Mutating a minibinder against a class I methyltransferase

A phenylalanine on one of the target's strands lies directly beneath the binder's first helix. The target is a class I SAM-dependent methyltransferase from an unclassified Picosynechococcus, and the binder has 84 residues, forming a leading loop and three helices. All structures and binding effects here are computed, not measured.

Target sequence: MGTGPTEKNQACLDLGCGISFLIYPWRDWNAYFYGQDISKVATEILQSRAPQLNSKLFKGISNKPAHHLESYQDSFFDLAIATGFSCYYPLEYWETVLEQVRRVLKPGGFFVFDVIDPSQDMAEDWSILETYLGAEVFLEDLSDWQALIKKSGAKIVKEQSGELFHLYKIRW

Starting binder: MSIEEIDLSEESYESIILEVNALINILSKLIEKVKDPEVKEEIRETIEELIDDLPEAEKDKESRKKLHKKIKKKMKELRKIFEQ

Backbone model:
């Protein structure tokens, strides 16, 4: 683990970041924000609040799909986060995402991500909404996610169920 | 404070802001699919309310529980719009 002095800023990749720079406590984390998202609506909301983007911690948002991390060096990030997009892609796509995240994370770095927990009360409400809008979504059992994480070689360090989402913190 | 020290315990402020951002990401994708401009605006207003409510949720566990209840209510209301 080749970290610098204790006051050195860490680096965080946020996949499908949305507006997370506005709401996560980046100053408390003392972390550089590298975002990646394809959503126009999130970009519009972020731009409407543009003064918050004048921070040395904000390194930008790339308009690329989650599996396209080739512009980043191996072992560059201390943390990766991905929230609110896993349900739109099949588990096979997530095999690729996990491989790319593993590559760009430093040894001992963490990946924090969520999945929709089909056993939660709100999962039915959410799936009905997506169905009426003609969307294809993937509701995988938590046992399938657990198996995918283990297959990738990662260890589940922490997990937490919420009202709709199940949160994983993993490490390779 | 290091990134690895993010508190993921139940009802922590960190866990709720991750959950709220996840919900906002889903709502943002729903807006892109909706055709009715009045429904689009209702979803956008919901997103703005979630953002504006977060500072109150930082205060204590009861404020975070109130935010969770509001989120549940909003999801049920949105569901009813599309079931009609």
């Amino acid at each position: 683990m080749g970290t610098g002095p204790t006051e050195k800023n860490q680096a965080c990749l946020d996949l499908g970041c949305g507006i997370s720079f506005l709401i996560y406590p980046w100053r408390d984390w003392n972390a550089y924000f590298y975002g990646q998202d394809i959503s126009k609506v999130a970009t519009e909301i972020l731009q409407s609040r543009a003064p918050q983007l004048n921070s040395k911690l904000f390194k930008g948002i790339s308009n690329k799909p989650a599996h396209h991390l080739e512009s980043y060096q191996d072992s560059f990030f201390d943390l990766a986060i991905a929230t609110g997009f896993s349900c739109y892609y099949p588990l096979e796509y997530w095999e690729t995402v996990l491989e790319q995240v593993r590559r760009v994370l430093k040894p001992g770095g963490f990946f924090v991500f969520d999945v929709i927990d089909p056993s939660q009360d709100m999962a039915e409400d959410w799936s009905i909404l997506e169905t009426y809008l003609g969307a294809e979504v993937f509701l995988e059992d938590l046992s399938d996610w657990q198996a995918l994480i283990k297959k990738s070689g990662a260890k589940i360090v922490k997990e937490q169920s919420g009202e709709l989402f199940h949160l994983y913190k993993i490490r390779w | 404070m290091s990134i690895e020290e993010i508190d993921l315990s139940e009802e922590s402020y960190e866990s709720i802001i991750l959950e709220v951002n996840a919900l906002i990401n889903i709502l943002s994708k729903l807006i892109e699919k909706v055709k009715d401009p009045e429904v689009k605006e209702e979803i956008r207003e919901t997103i703005e309310e979630l953002i504006d409510d977060l500072p109150e949720a930082e205060k204590d566990k009861e404020s975070r529980k109130k935010l969770h209840k509001k989120i549940k209510k909003k999801m049920k209301e949105l569901r009813k719009i599309f079931e009609q």

Each design is compared with the reference, the best binder so far.

We begin with F to V at position 82, in helix 3, where phenylalanine rests on the target's L129, Y132 and L133. The valine form is predicted to grip more tightly and becomes the reference. Valine keeps the same partners, so a compact hydrophobic group may fit this patch more comfortably.

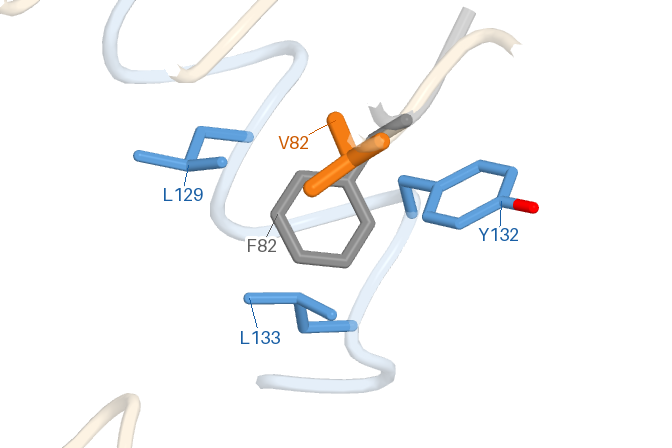
F to V at position 82 beside target L129, Y132 and L133, with the old side chain gray, the new one orange and target residues blue. Only one of the repeated predictions is pictured each time, with dashes for its possible hydrogen bonds; a bond that most other predictions lack is treated as absent in the text.

Next is E to F at position 4, a loop residue that lies against target F110 and forms a backbone hydrogen bond with K169. Predicted binding is on par with the reference. The ring adds contact with target D78 but the hydrogen bond disappears, perhaps an even trade.

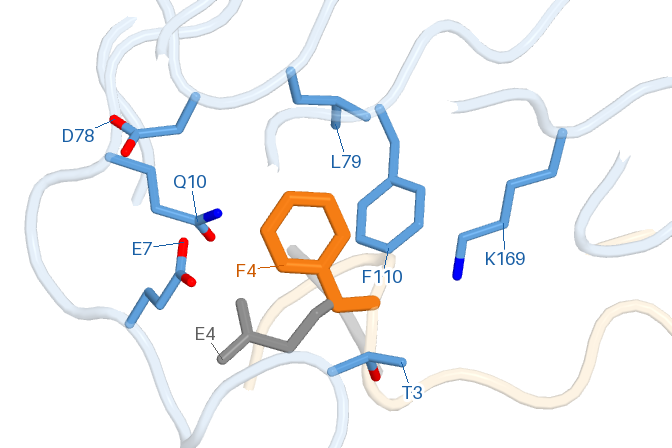
E to F at position 4, near target D78, F110 and K169.

One design combines L to E at position 23, K to R at position 29 and I to T at position 51. The leucine grazes target F165, the lysine lies on Y88, and the isoleucine meets I19 and R49. Together the mutations are predicted to hinder binding. Arginine gains a salt bridge to target D37, but threonine loses its partners and glutamate presses on F165. A charge against that ring may be costly, though no mutation is isolated here.

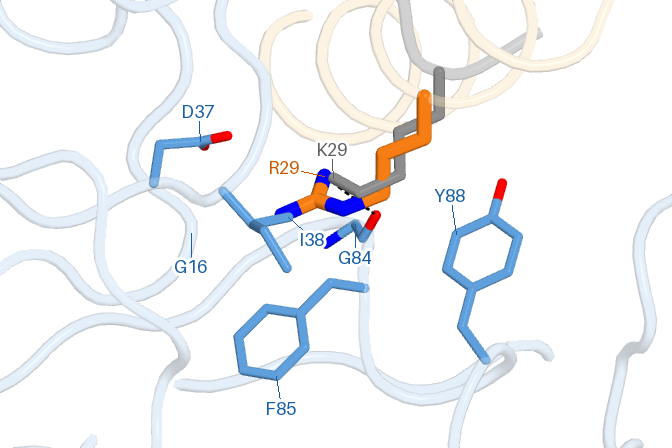
K to R at position 29, near target D37, G84 and Y88.

Another joins S to T at position 2, K to M at position 33 and E to N at position 48. The originals respectively brush target Q10, touch A135 and pair with R49. As far as predicted binding goes, the set is neutral. Threonine stays peripheral, methionine adds target G134, and asparagine replaces the salt bridge with a hydrogen bond.

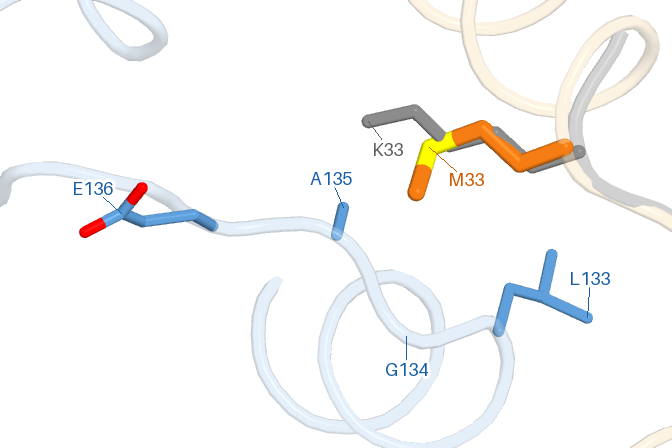
K to M at position 33, near target G134 and A135.

Now take S to Q at position 15, in helix 1, where serine has no lasting target contact. This mutation is expected to make the binder superior, and it enters the reference. Glutamine reaches target Q160 and L167 and hydrogen-bonds to the S161 backbone. A longer amide side chain may suit this strand edge better than serine.

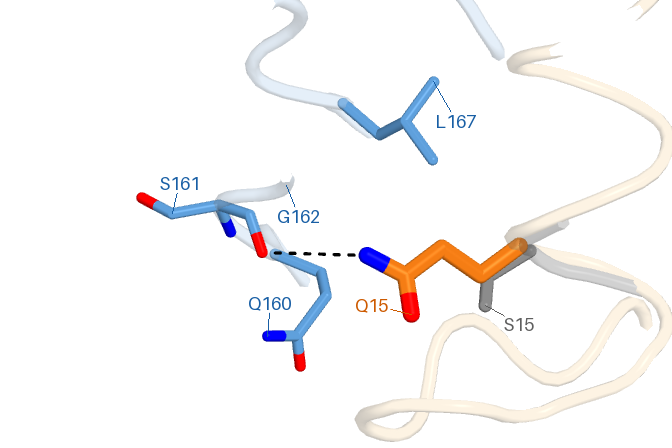
S to Q at position 15, near target Q160, S161 and L167.

With A to E at position 22, we replace a methyl group nestled against target T83 and F165. The modelled grip is far weaker. Glutamate hydrogen-bonds to the target's G84 backbone but sits close to D114 and E130. Charge repulsion in a tight space probably outweighs the new bond.

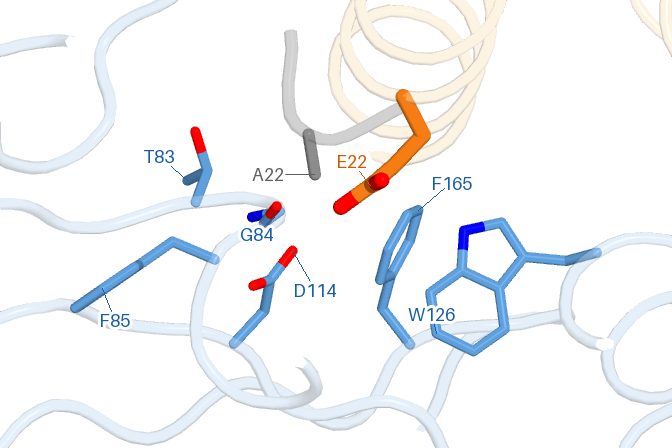
A to E at position 22, near target T83, G84, D114 and F165.

The mutation I to E at position 3 replaces a loop residue contacting target Q10, W29, A31 and L79. This variant's computed binding is weaker than the reference's. Glutamate makes no steady contact, and binder I6 also leaves target W29. The loop seems to need a hydrophobic anchor here.

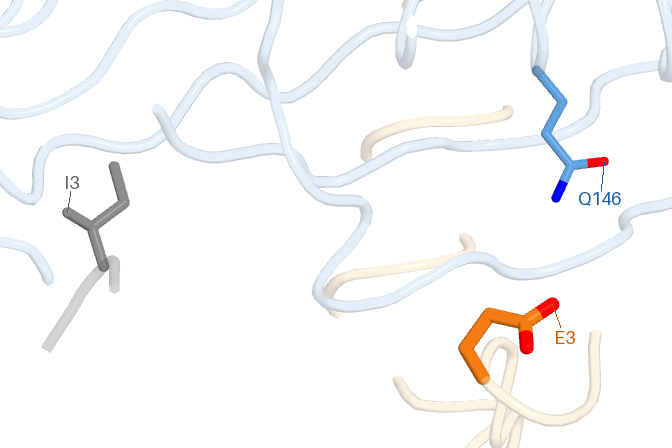
I to E at position 3, with the old binder laid onto the new pose and target Q146 drawn.

In helix 2, I to L at position 51 reshapes a side chain lying on target I19 and R49. The mutation is predicted to be binding-neutral. Leucine retains both partners and adds target I23, apparently doing much the same job.

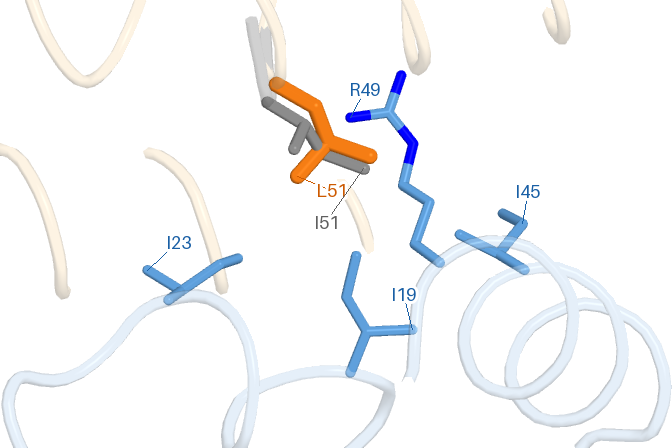
I to L at position 51, near target I19, I23 and R49.

In helix 3, I to V at position 71 shortens a residue touching target M122. For predicted binding, this is detrimental. Valine still touches the methionine, so the contacts offer little explanation, though the lost carbon may loosen the packing.

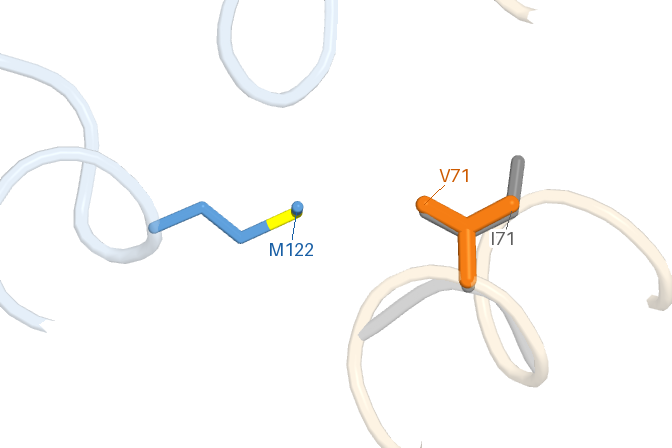
I to V at position 71, beside target M122.

Back in the leading loop, E to Q at position 5 uncharges a residue that only skims target K169. The binder is expected to be on par with the reference. Glutamine finds no regular partner, suggesting that this side chain contributes little.

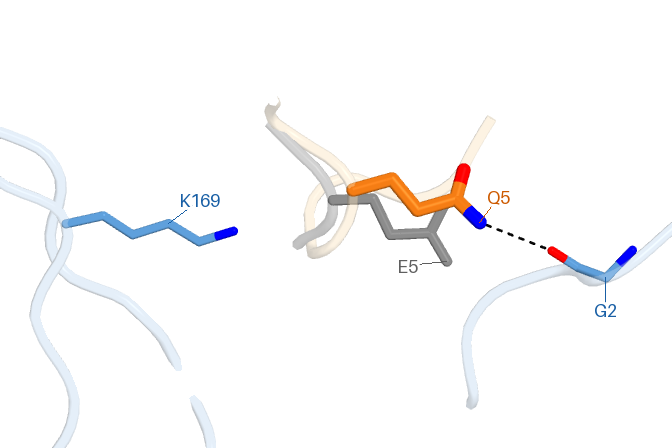
E to Q at position 5, near target G2 and K169.

With I to Q at position 51, a polar group replaces the isoleucine on target I19 and R49. The glutamine form is predicted to grip about as tightly. Those contacts vanish and the binder shifts, with its Q15 gaining contacts and its I3 losing some. Packing at position 51 appears dispensable, although the shift complicates that reading.

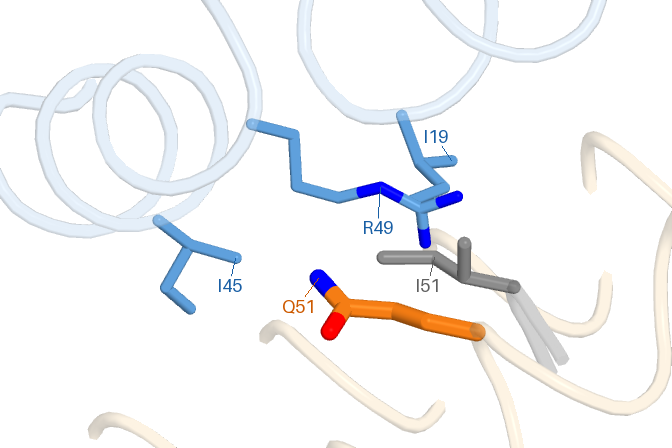
I to Q at position 51, near target I19, I45 and R49.

Consider I to R at position 26, which in helix 1 meets target G84, Y88, W126 and F165. Computed binding matches the reference. Arginine keeps these partners and adds target I116 and a salt bridge to D114, while binder E10 and Q15 lose hydrogen bonds. The gains and losses may cancel.

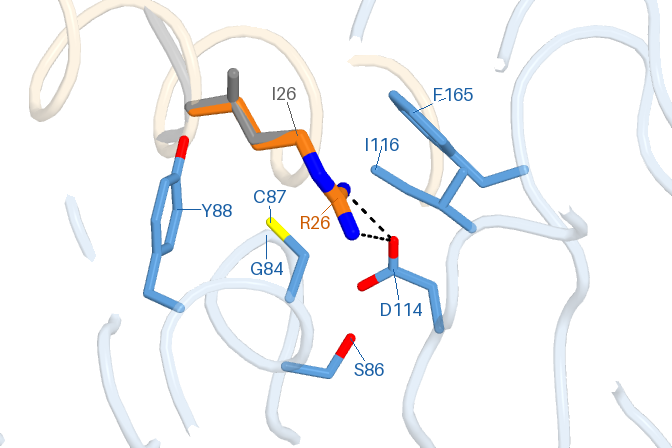
I to R at position 26, near target Y88, D114, I116 and F165.

The mutation Q to N at position 15 shortens the side chain that reaches target Q160, L167 and the S161 backbone. It is predicted neither to help nor to hinder binding. Asparagine makes only glancing contact, so glutamine's specific contacts cannot fully explain its advantage over serine.

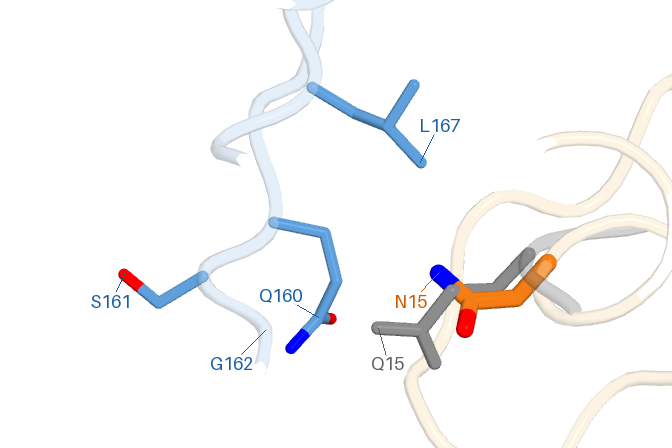
Q to N at position 15, near target Q160, S161 and L167.

For I to L at position 6, the original touches target W29 and L79 and has a backbone hydrogen bond to K169. The modelled effect is neutral. Leucine loses the bond but keeps both hydrophobic partners, which may be what matters.

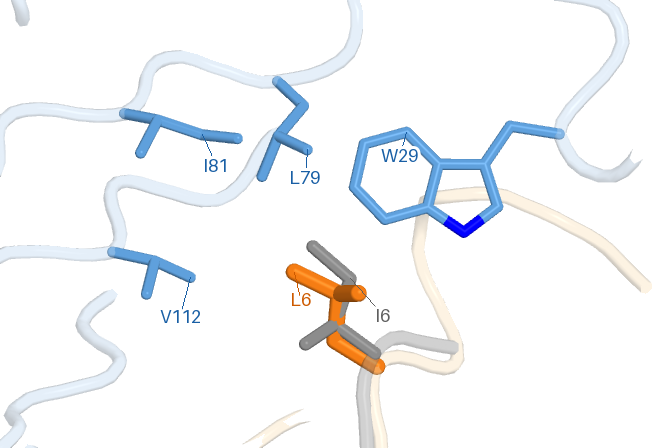
I to L at position 6, near target W29 and L79.

With E to R at position 32, we reverse the charge of a residue hydrogen-bonded to target S39 and the K40 backbone. Expected binding stays level with the reference. Arginine merely brushes S39, so those bonds presumably add little.

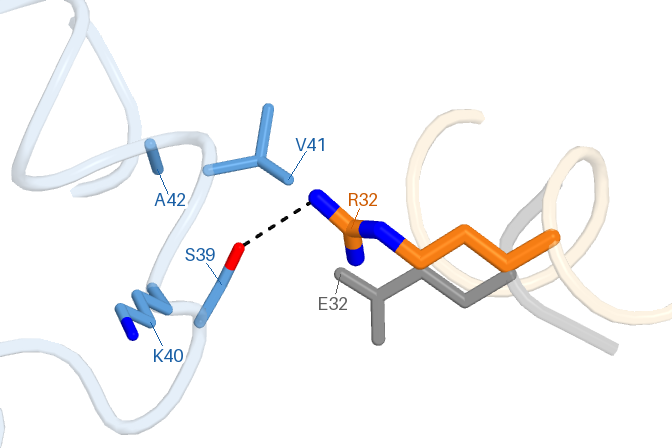
E to R at position 32, near target S39 and K40.

Now combine I to F at position 3, I to L at position 6 and K to R at position 29. The isoleucines share target W29 and L79, and the lysine rests on Y88. This form is predicted to grip more tightly and becomes the reference. Phenylalanine spans target Q10, W29, D78 and L79, leucine stays on W29, and arginine pairs with D37. Binder E4 also gains a salt bridge to target R171. The leucine was neutral alone, so the ring and the arginine are plausible contributors, but neither is isolated.

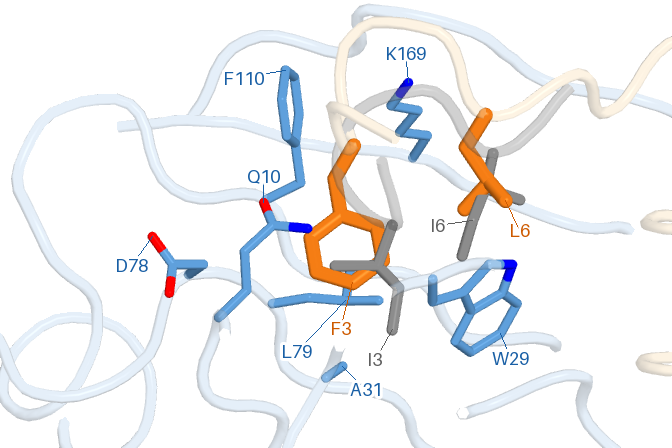
I to F at position 3 and I to L at position 6, near target Q10, W29, D78 and L79.

This design is the best overall, with far stronger predicted binding than the start. It carries F3, L6, Q15, R29 and V82.

Final binder: MSFEELDLSEESYEQIILEVNALINILSRLIEKVKDPEVKEEIRETIEELIDDLPEAEKDKESRKKLHKKIKKKMKELRKIVEQ

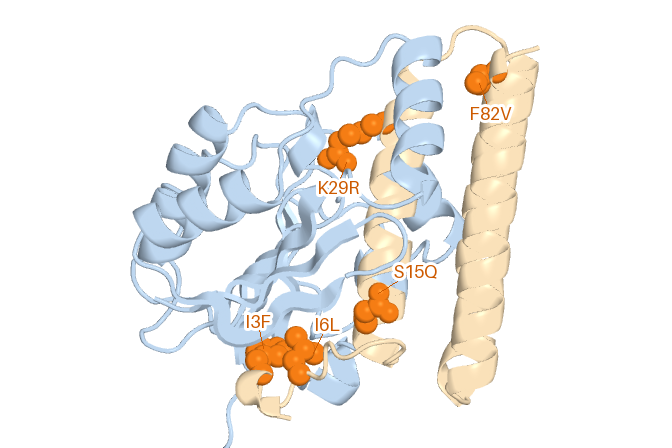
The final complex, with the target pale blue, the binder pale orange and side chains that differ from the start as orange spheres.

The predictions favor a hydrophobic anchor at binder position 3, near target W29 and L79, supported by isoleucine or leucine at position 6. In helix 1 they favor glutamine or asparagine over serine at position 15, and a small, uncharged residue at position 22 against target F165. Arginine at position 29 complements target D37, though its separate benefit is untested. In helix 3 they prefer isoleucine to valine at position 71, and valine to phenylalanine at position 82. Positions 4, 5, 26, 32 and 51 tolerate the single mutations tried, so an added contact need not improve predicted binding. The clearest thing to avoid is glutamate at position 3, at the hydrophobic anchor, and especially at position 22, beside the target's acidic D114 and E130.